The target is an AIG1-type G domain-containing protein from Percomorphaceae.

Target sequence: TVKISVVTSGQTFGAHDELLNQLGRKLELLQTDRDRSSVTMLFCPITSRVGSDVEAAMSNLSGTGDQNVILVLMHHTRDPSYSTAGTDWADVYPNVISSVHVLFHESVPGLLTCSQNNMAVDQMLRKL

Starting minibinder sequence: HAVNLAYFTRKFQRLLSRAGGLSRRERQQLRQELSELILEYVRAVDAAQDAGAIDEATARRLFRLEMRQAEPIKRQLRQ

All structures and effects described here come from computational prediction and may not reflect real binding.

## Step 1: p.Asp46Glu

Relative to the starting design, p.Asp46Glu is predicted to bind better. Asp46, on the binder's second helix, rests against the target's Arg49 and hydrogen bonds to the backbone of Gly51 and Ser52, near the start of a target helix. Glutamate keeps these contacts and also sits against Gly51. Helix starts tend to welcome negative charge, and the extra carbon may position that charge better. A few contacts elsewhere are lost, but the mutation is carried forward.

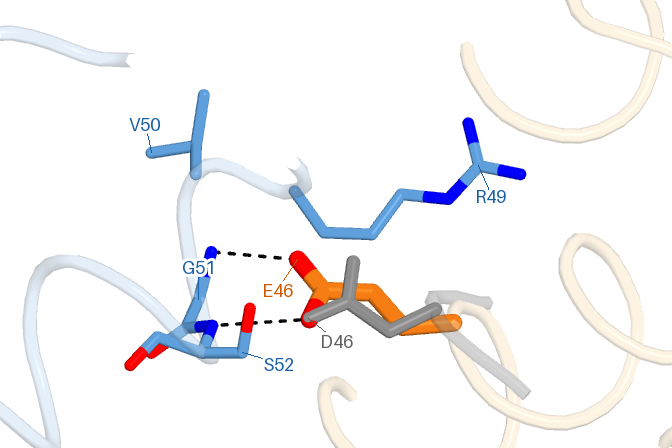
The binder's p.Asp46Glu beside target residues Arg49 to Ser52, with the old side chain in gray, the new one in orange and the target in blue. Here and below, any dashes link polar atoms that lie close in one sampled model; the text counts only contacts that most of the models share.

## Step 2: p.Glu46Met

Variant p.Glu46Met is predicted to lower affinity sharply compared with the best design so far, and it cannot be placed reliably on the target. Methionine has similar reach but no carboxylate to bond with the backbone of the target's Gly51 and Ser52, which suggests that length alone is not enough. Glu46 stays.

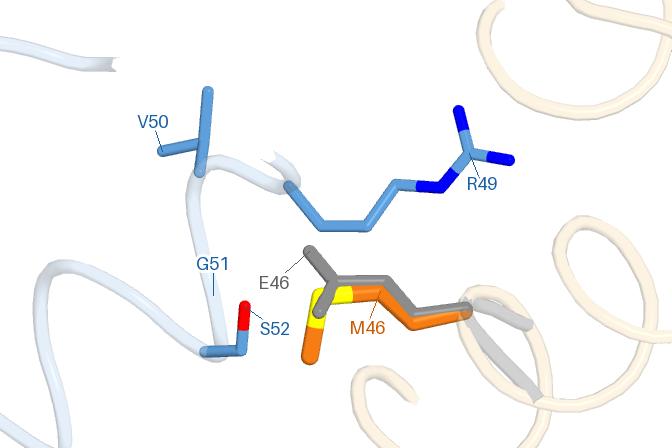
p.Glu46Met, overlaid on the earlier design's pose, near target residues Arg49 to Ser52.

## Step 3: p.Val42Thr

The binder carrying p.Val42Thr is expected to fall far short of the best design so far. Val42, one turn from Glu46, nestles against the target's Thr87 and Trp89. Threonine only grazes them and Gly51, and the binder's Glu66 loses its hydrogen bond to Thr87. Swapping a methyl for a hydroxyl probably spoils a hydrophobic contact, so valine stays.

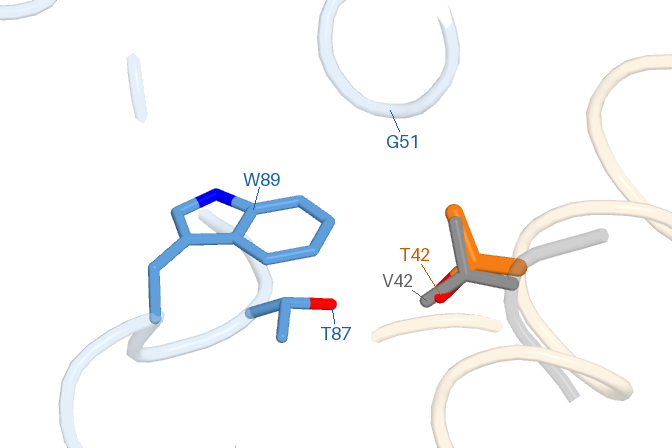
p.Val42Thr with the target's Gly51, Thr87 and Trp89.

## Step 4: p.Arg43Lys + p.Glu66Ile

Against the target, p.Arg43Lys + p.Glu66Ile is predicted to perform much worse than the best design so far. Lysine preserves Arg43's salt bridge with the target's Glu55. On the binder's third helix, isoleucine gives up Glu66's hydrogen bond to the target's Thr87 and finds no lasting partner. That loss is a plausible cause, though lysine may also be a poor substitute. Neither is kept.

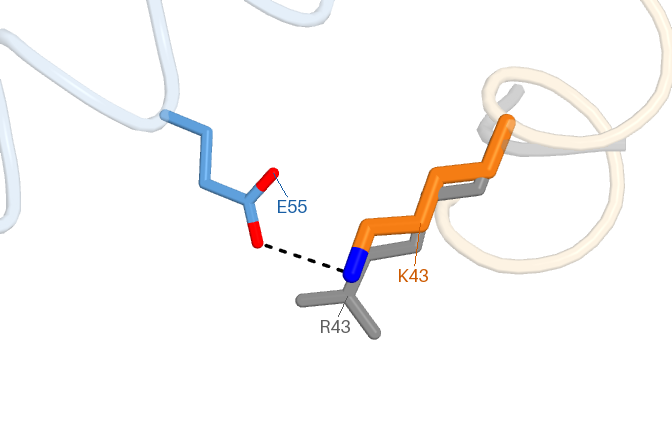
p.Arg43Lys with the target's Glu55.

## Step 5: p.Ser35Gln + p.Gln49Asp

The pair p.Ser35Gln + p.Gln49Asp is predicted to make a far poorer binder than the best design so far, with no dependable bound arrangement. Both sit on the second helix, where Ser35 touched the target's Val92 and Gln49 lay against the target's Arg49. Glutamine may crowd the first site, or aspartate may be too short for the second. Both are dropped.

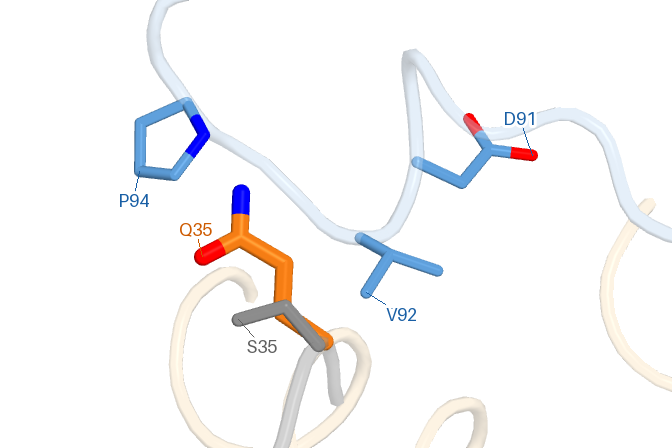
p.Ser35Gln near the target's Asp91, Val92 and Pro94.

## Step 6: p.Glu66Asp + p.Met67Gln

Relative to the best design so far, p.Glu66Asp + p.Met67Gln is predicted to bind better. These neighbors face a target loop. Gln67 keeps methionine's contact with the target's Gly86 and adds a hydrogen bond to its backbone, while the shorter Asp66 gives up the bond to Thr87 and only brushes it. An amide suits exposed loop backbone, but neither mutation can be credited alone. Both are carried forward.

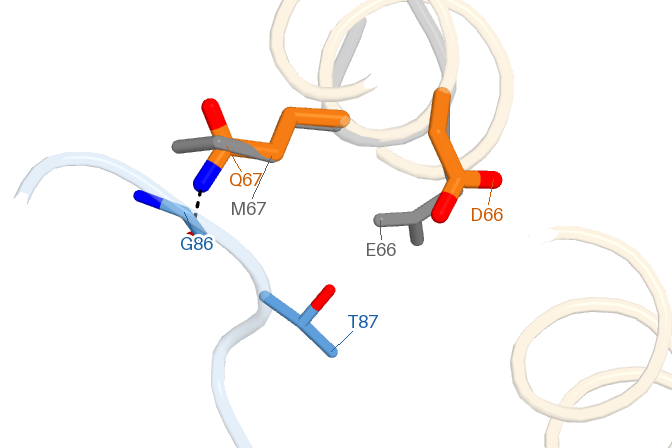
p.Glu66Asp and p.Met67Gln beside the target's Gly86 and Thr87.

## Step 7: p.Ser35Ala + p.Glu56Asp

Variant p.Ser35Ala + p.Glu56Asp is predicted to roughly preserve the affinity of the best design so far. Alanine still touches the target's Val92 but loses the hydrogen bond Ser35 now makes to the backbone of Asp91. On the third helix, Asp56 forms a salt bridge with the target's Arg49, which Glu56 hardly contacted. Loss and gain may cancel, and the pair is not adopted.

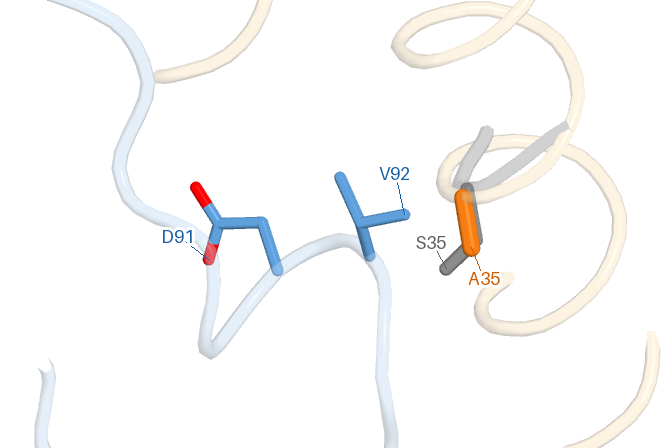
p.Ser35Ala with the target's Asp91 and Val92.

## Step 8: p.Asp50Met

With p.Asp50Met, the binder is expected to underperform the best design so far by a wide margin. Asp50, on the second helix, forms a salt bridge with the target's Arg49, whereas methionine merely leans on it. New contacts with the target's Ala85, Thr87 and Asp88 do not compensate, suggesting that this charge pair matters greatly. Asp50 stays.

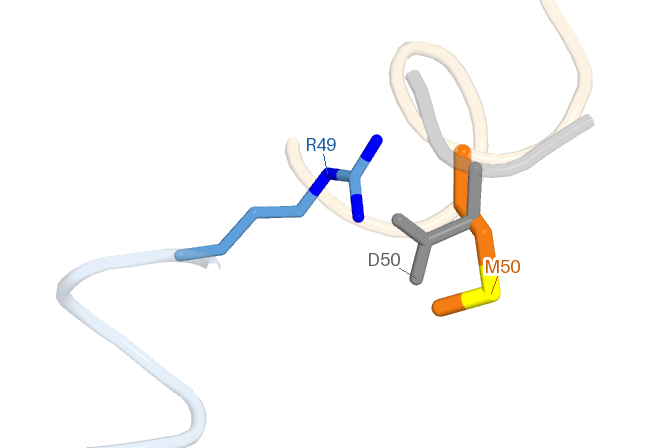
p.Asp50Met with the target's Arg49.

## Step 9: p.Ser35Ile + p.Gln49Asp

The p.Ser35Ile + p.Gln49Asp variant is predicted to perform far worse than the best design so far, and its placement is uncertain. Isoleucine removes the hydroxyl that bonded to the target's Asp91 backbone. Aspartate replaces a glutamine that lay along the target's Arg49 and shared a backbone hydrogen bond with it. As in step 5, a larger residue 35 accompanies Asp49, so the blame cannot be divided. Neither is kept.

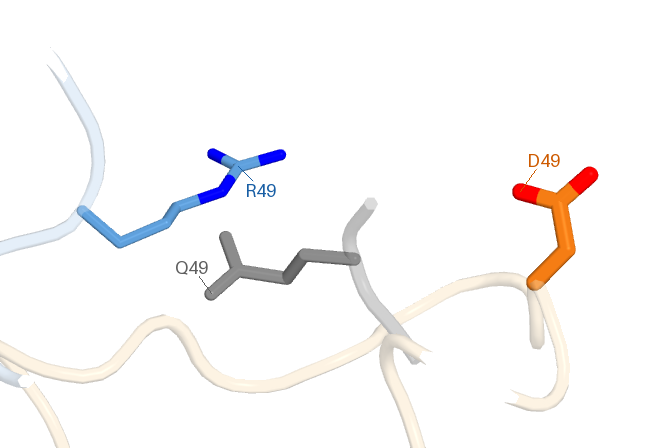
p.Gln49Asp, overlaid on the earlier design's pose, near the target's Arg49.

## Step 10: p.Arg43Gln + p.Glu46Gln

Against the best design so far, p.Arg43Gln + p.Glu46Gln is predicted to leave a much poorer binder. Gln43 loses the salt bridge and scarcely meets the target's Glu55. Gln46 still hydrogen bonds to the backbone of the target's Gly51 and Ser52, but without a charge. Neutral amides appear unable to replace one or both of these charged groups, and the pair is discarded.

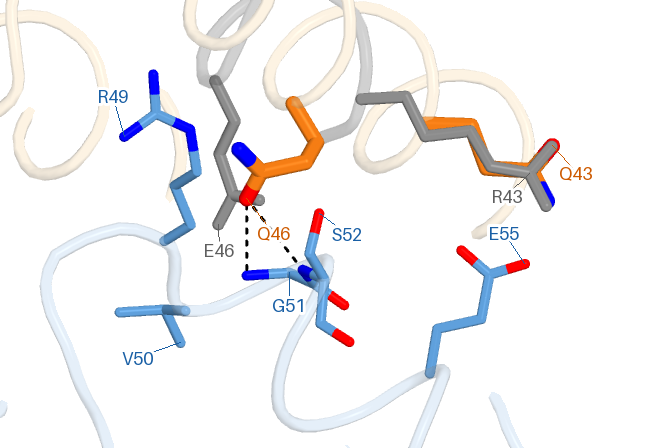
p.Arg43Gln and p.Glu46Gln with target residues Arg49 to Ser52 and Glu55.

## Step 11: p.Ser35Thr

Relative to the best design so far, p.Ser35Thr is expected to bind much worse. Threonine still touches the target's Val92, but its hydrogen bond moves from the backbone of Asp91 to that of Val92. Along the same binder helix, Leu39 trades the target's Glu55 for Tyr93, and Val42 loses Thr87. The added methyl may nudge the helix out of position. Serine stays.

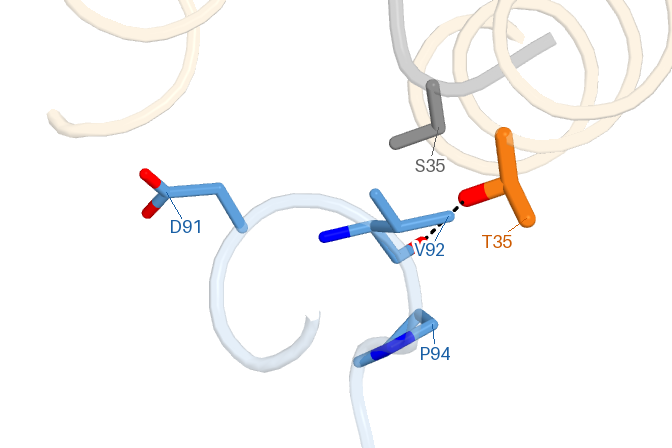
p.Ser35Thr near the target's Asp91, Val92 and Pro94.

## Step 12: p.Glu46Lys + p.Lys74Phe

Variant p.Glu46Lys + p.Lys74Phe is predicted to bind far more weakly than the best design so far, and no reliable complex emerges. Lys46 would bring positive charge to the target's Arg49 and the helix start beside it. Phe74, on the third helix, cannot make lysine's salt bridge with the target's Asp91. Either could be damaging, and both are dropped.

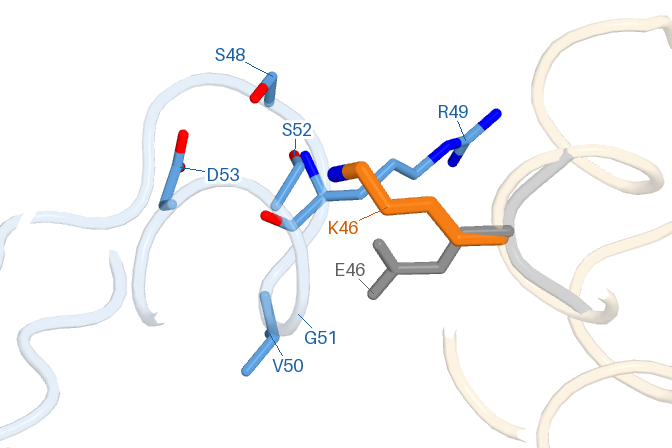
p.Glu46Lys, overlaid on the earlier design's pose, near target residues Ser48 to Asp53.

## Step 13: p.Arg43Ala + p.Glu46Leu

The binder carrying p.Arg43Ala + p.Glu46Leu is expected to trail the best design so far badly, with no trustworthy docking position. Alanine cannot pair with the target's Glu55, and leucine's side chain cannot hydrogen bond to Gly51 and Ser52. Removing two polar anchors probably leaves too little to orient the helix. Neither is kept.

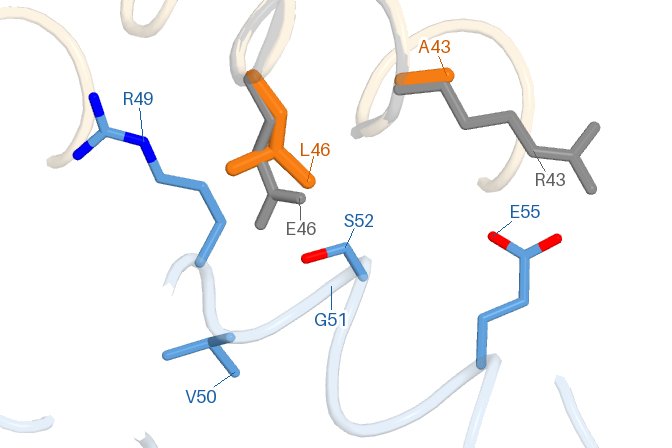
p.Arg43Ala and p.Glu46Leu, overlaid on the earlier design's pose, near target residues Arg49 to Ser52 and Glu55.

## Step 14: p.Ser35Ala + p.Glu46Asp

Against the target, p.Ser35Ala + p.Glu46Asp is predicted to do much worse than the best design so far. Ala35 again loses the bond to the target's Asp91. Asp46 keeps its hydrogen bonds but no longer fits snugly against the target's Gly51, reversing step 1. Glutamate's reach seems valuable, although alanine may share the cost. Both are rejected.

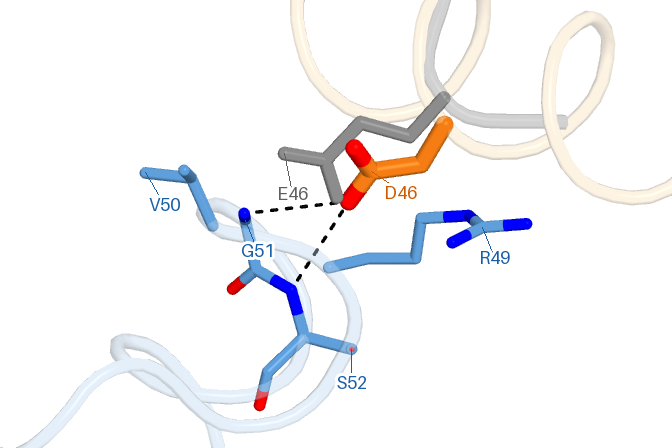
p.Glu46Asp with target residues Arg49 to Ser52.

## Step 15: p.Glu46Lys + p.Glu56Arg

The pair p.Glu46Lys + p.Glu56Arg is predicted to yield a far poorer binder than the best design so far, with no well-defined position on the target. Glu46 lay against the target's Arg49 and Glu56 just skimmed it. Making both positive probably repels that arginine, besides removing the carboxylate that held Gly51 and Ser52. Neither is carried forward.

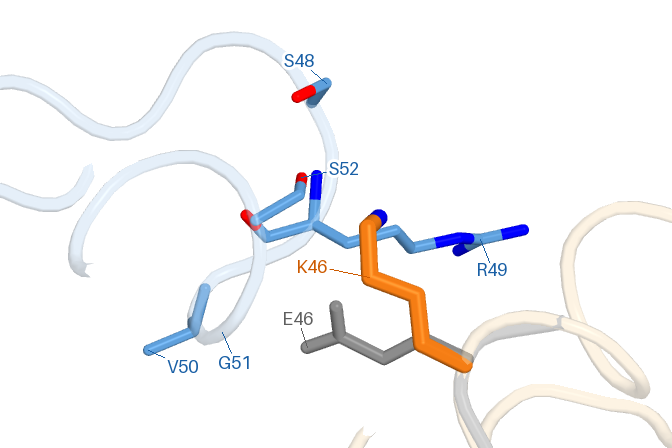
p.Glu46Lys, overlaid on the earlier design's pose, near target residues Ser48 to Ser52.

## Step 16: p.Ile38Met + p.Asp50Glu

Relative to the best design so far, p.Ile38Met + p.Asp50Glu is predicted to bind much worse, and the complex cannot be modelled with confidence. On the second helix, Ile38 rested on the target's Val92 and Asp50 paired with its Arg49. Both replacements keep the chemistry but are longer, so shape may be the problem, though no contacts are available to show it. Both are dropped.

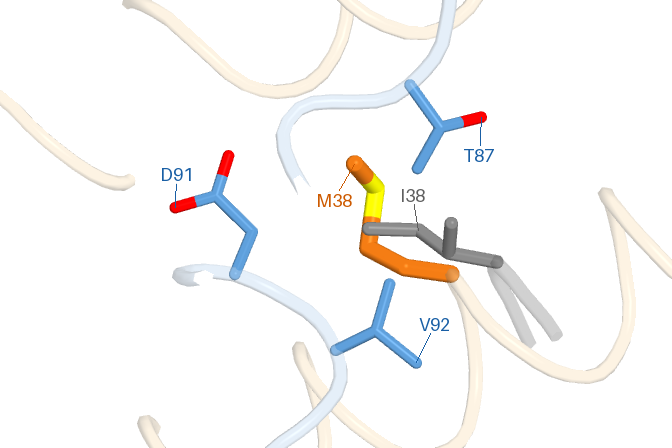
p.Ile38Met near the target's Thr87, Asp91 and Val92.

## Step 17: p.Arg43Gln + p.Lys74Arg

Variant p.Arg43Gln + p.Lys74Arg is predicted to lower affinity greatly compared with the best design so far. Arg74 keeps the salt bridge to the target's Asp91, while Gln43 again loses the one to Glu55. The binder's Ser35 and Leu39 also shed contacts. Together with step 10, this points toward a need for positive charge at 43, without isolating it. Neither is kept.

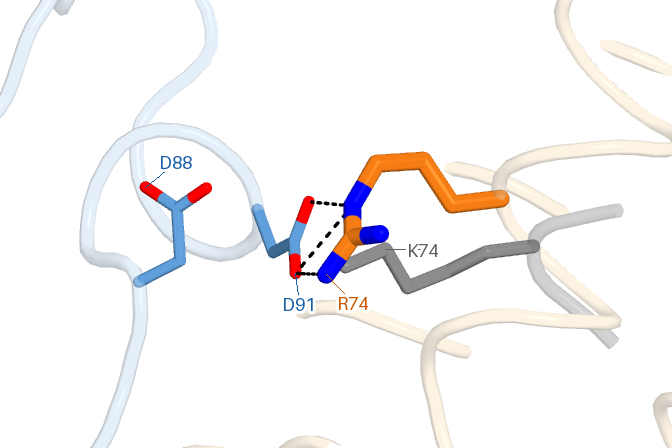
p.Lys74Arg with the target's Asp88 and Asp91.

## Step 18: p.Glu56Asp + p.Pro72Ala

The binder carrying p.Glu56Asp + p.Pro72Ala is expected to outperform the best design so far. As in step 7, Asp56 turns a glancing contact with the target's Arg49 into a salt bridge, this time with Ser35 intact. Position 72 makes no lasting target contact before or after, but replacing proline may steady the third helix. The binder's Asp66 gains a hydrogen bond to the target's Thr87, while Gln67 loses its bond to Gly86. Either mutation may contribute, and both are carried forward.

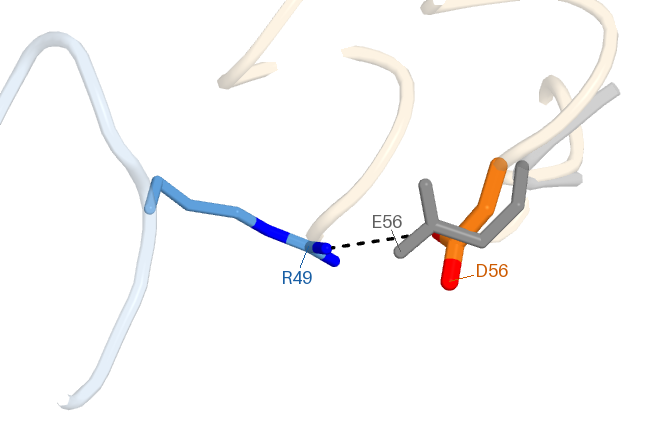
p.Glu56Asp with the target's Arg49.

## Step 19: p.Val42Trp + p.Asp66Tyr

The p.Val42Trp + p.Asp66Tyr variant is predicted to perform far worse than the best design so far, and it finds no convincing fit. Val42 sat against the target's Thr87 and Trp89, and Asp66 hydrogen bonded to Thr87. Two large aromatic side chains probably overfill this space. Both are discarded.

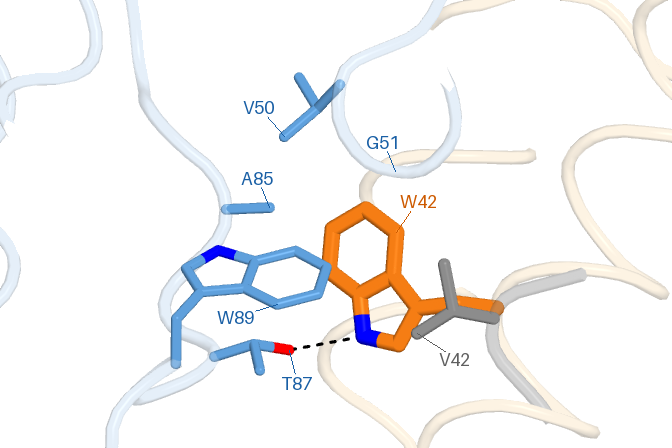
p.Val42Trp near the target's Val50, Gly51, Ala85, Thr87 and Trp89.

## What this target wants

The best design overall comes from step 18 and carries p.Asp46Glu + p.Glu56Asp + p.Glu66Asp + p.Met67Gln + p.Pro72Ala. It is predicted to bind far better than the starting design, with a confidently modelled interface.

Final sequence: HAVNLAYFTRKFQRLLSRAGGLSRRERQQLRQELSELILEYVRAVEAAQDAGAIDDATARRLFRLDQRQAEAIKRQLRQ

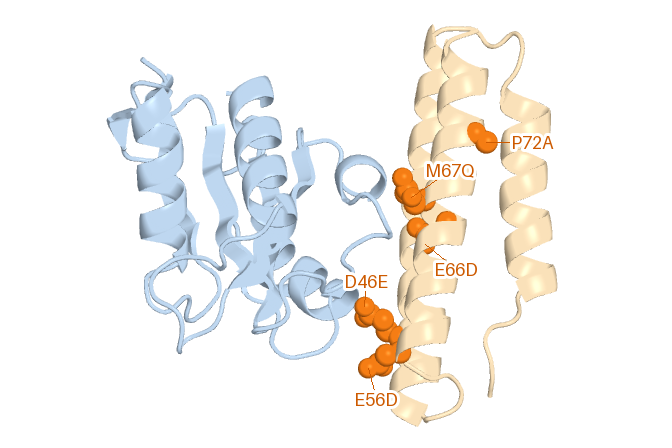
The final complex, with the target in pale blue, the binder in pale orange and side chains that differ from the start as orange spheres.

The predictions favor acidic side chains around the target's Arg49. The binder's Glu46 lies against it while hydrogen bonding to the backbone of Val50 to Ser52, and Asp50 and Asp56 form salt bridges with it. Gln49 completes this patch. On either side, the favored design answers the target's Glu55 with Arg43 and its Asp91 with Lys74, though neither position was tested alone.

Close fit matters too. The predictions favor a compact, hydrophobic Val42 against the target's Thr87 and Trp89, and a small Ser35 bonding to the Asp91 backbone, with the binder's Ile38 and Leu39 covering Val92. On the third helix, they favor polar Asp66 and Gln67 facing the target's Gly86 and Thr87, and alanine at 72 in combination with Asp56.

They argue against positive charge near the target's Arg49, hydrophobic replacements at binder positions 46 and 50, added bulk at 35, and a polar or oversized residue at 42.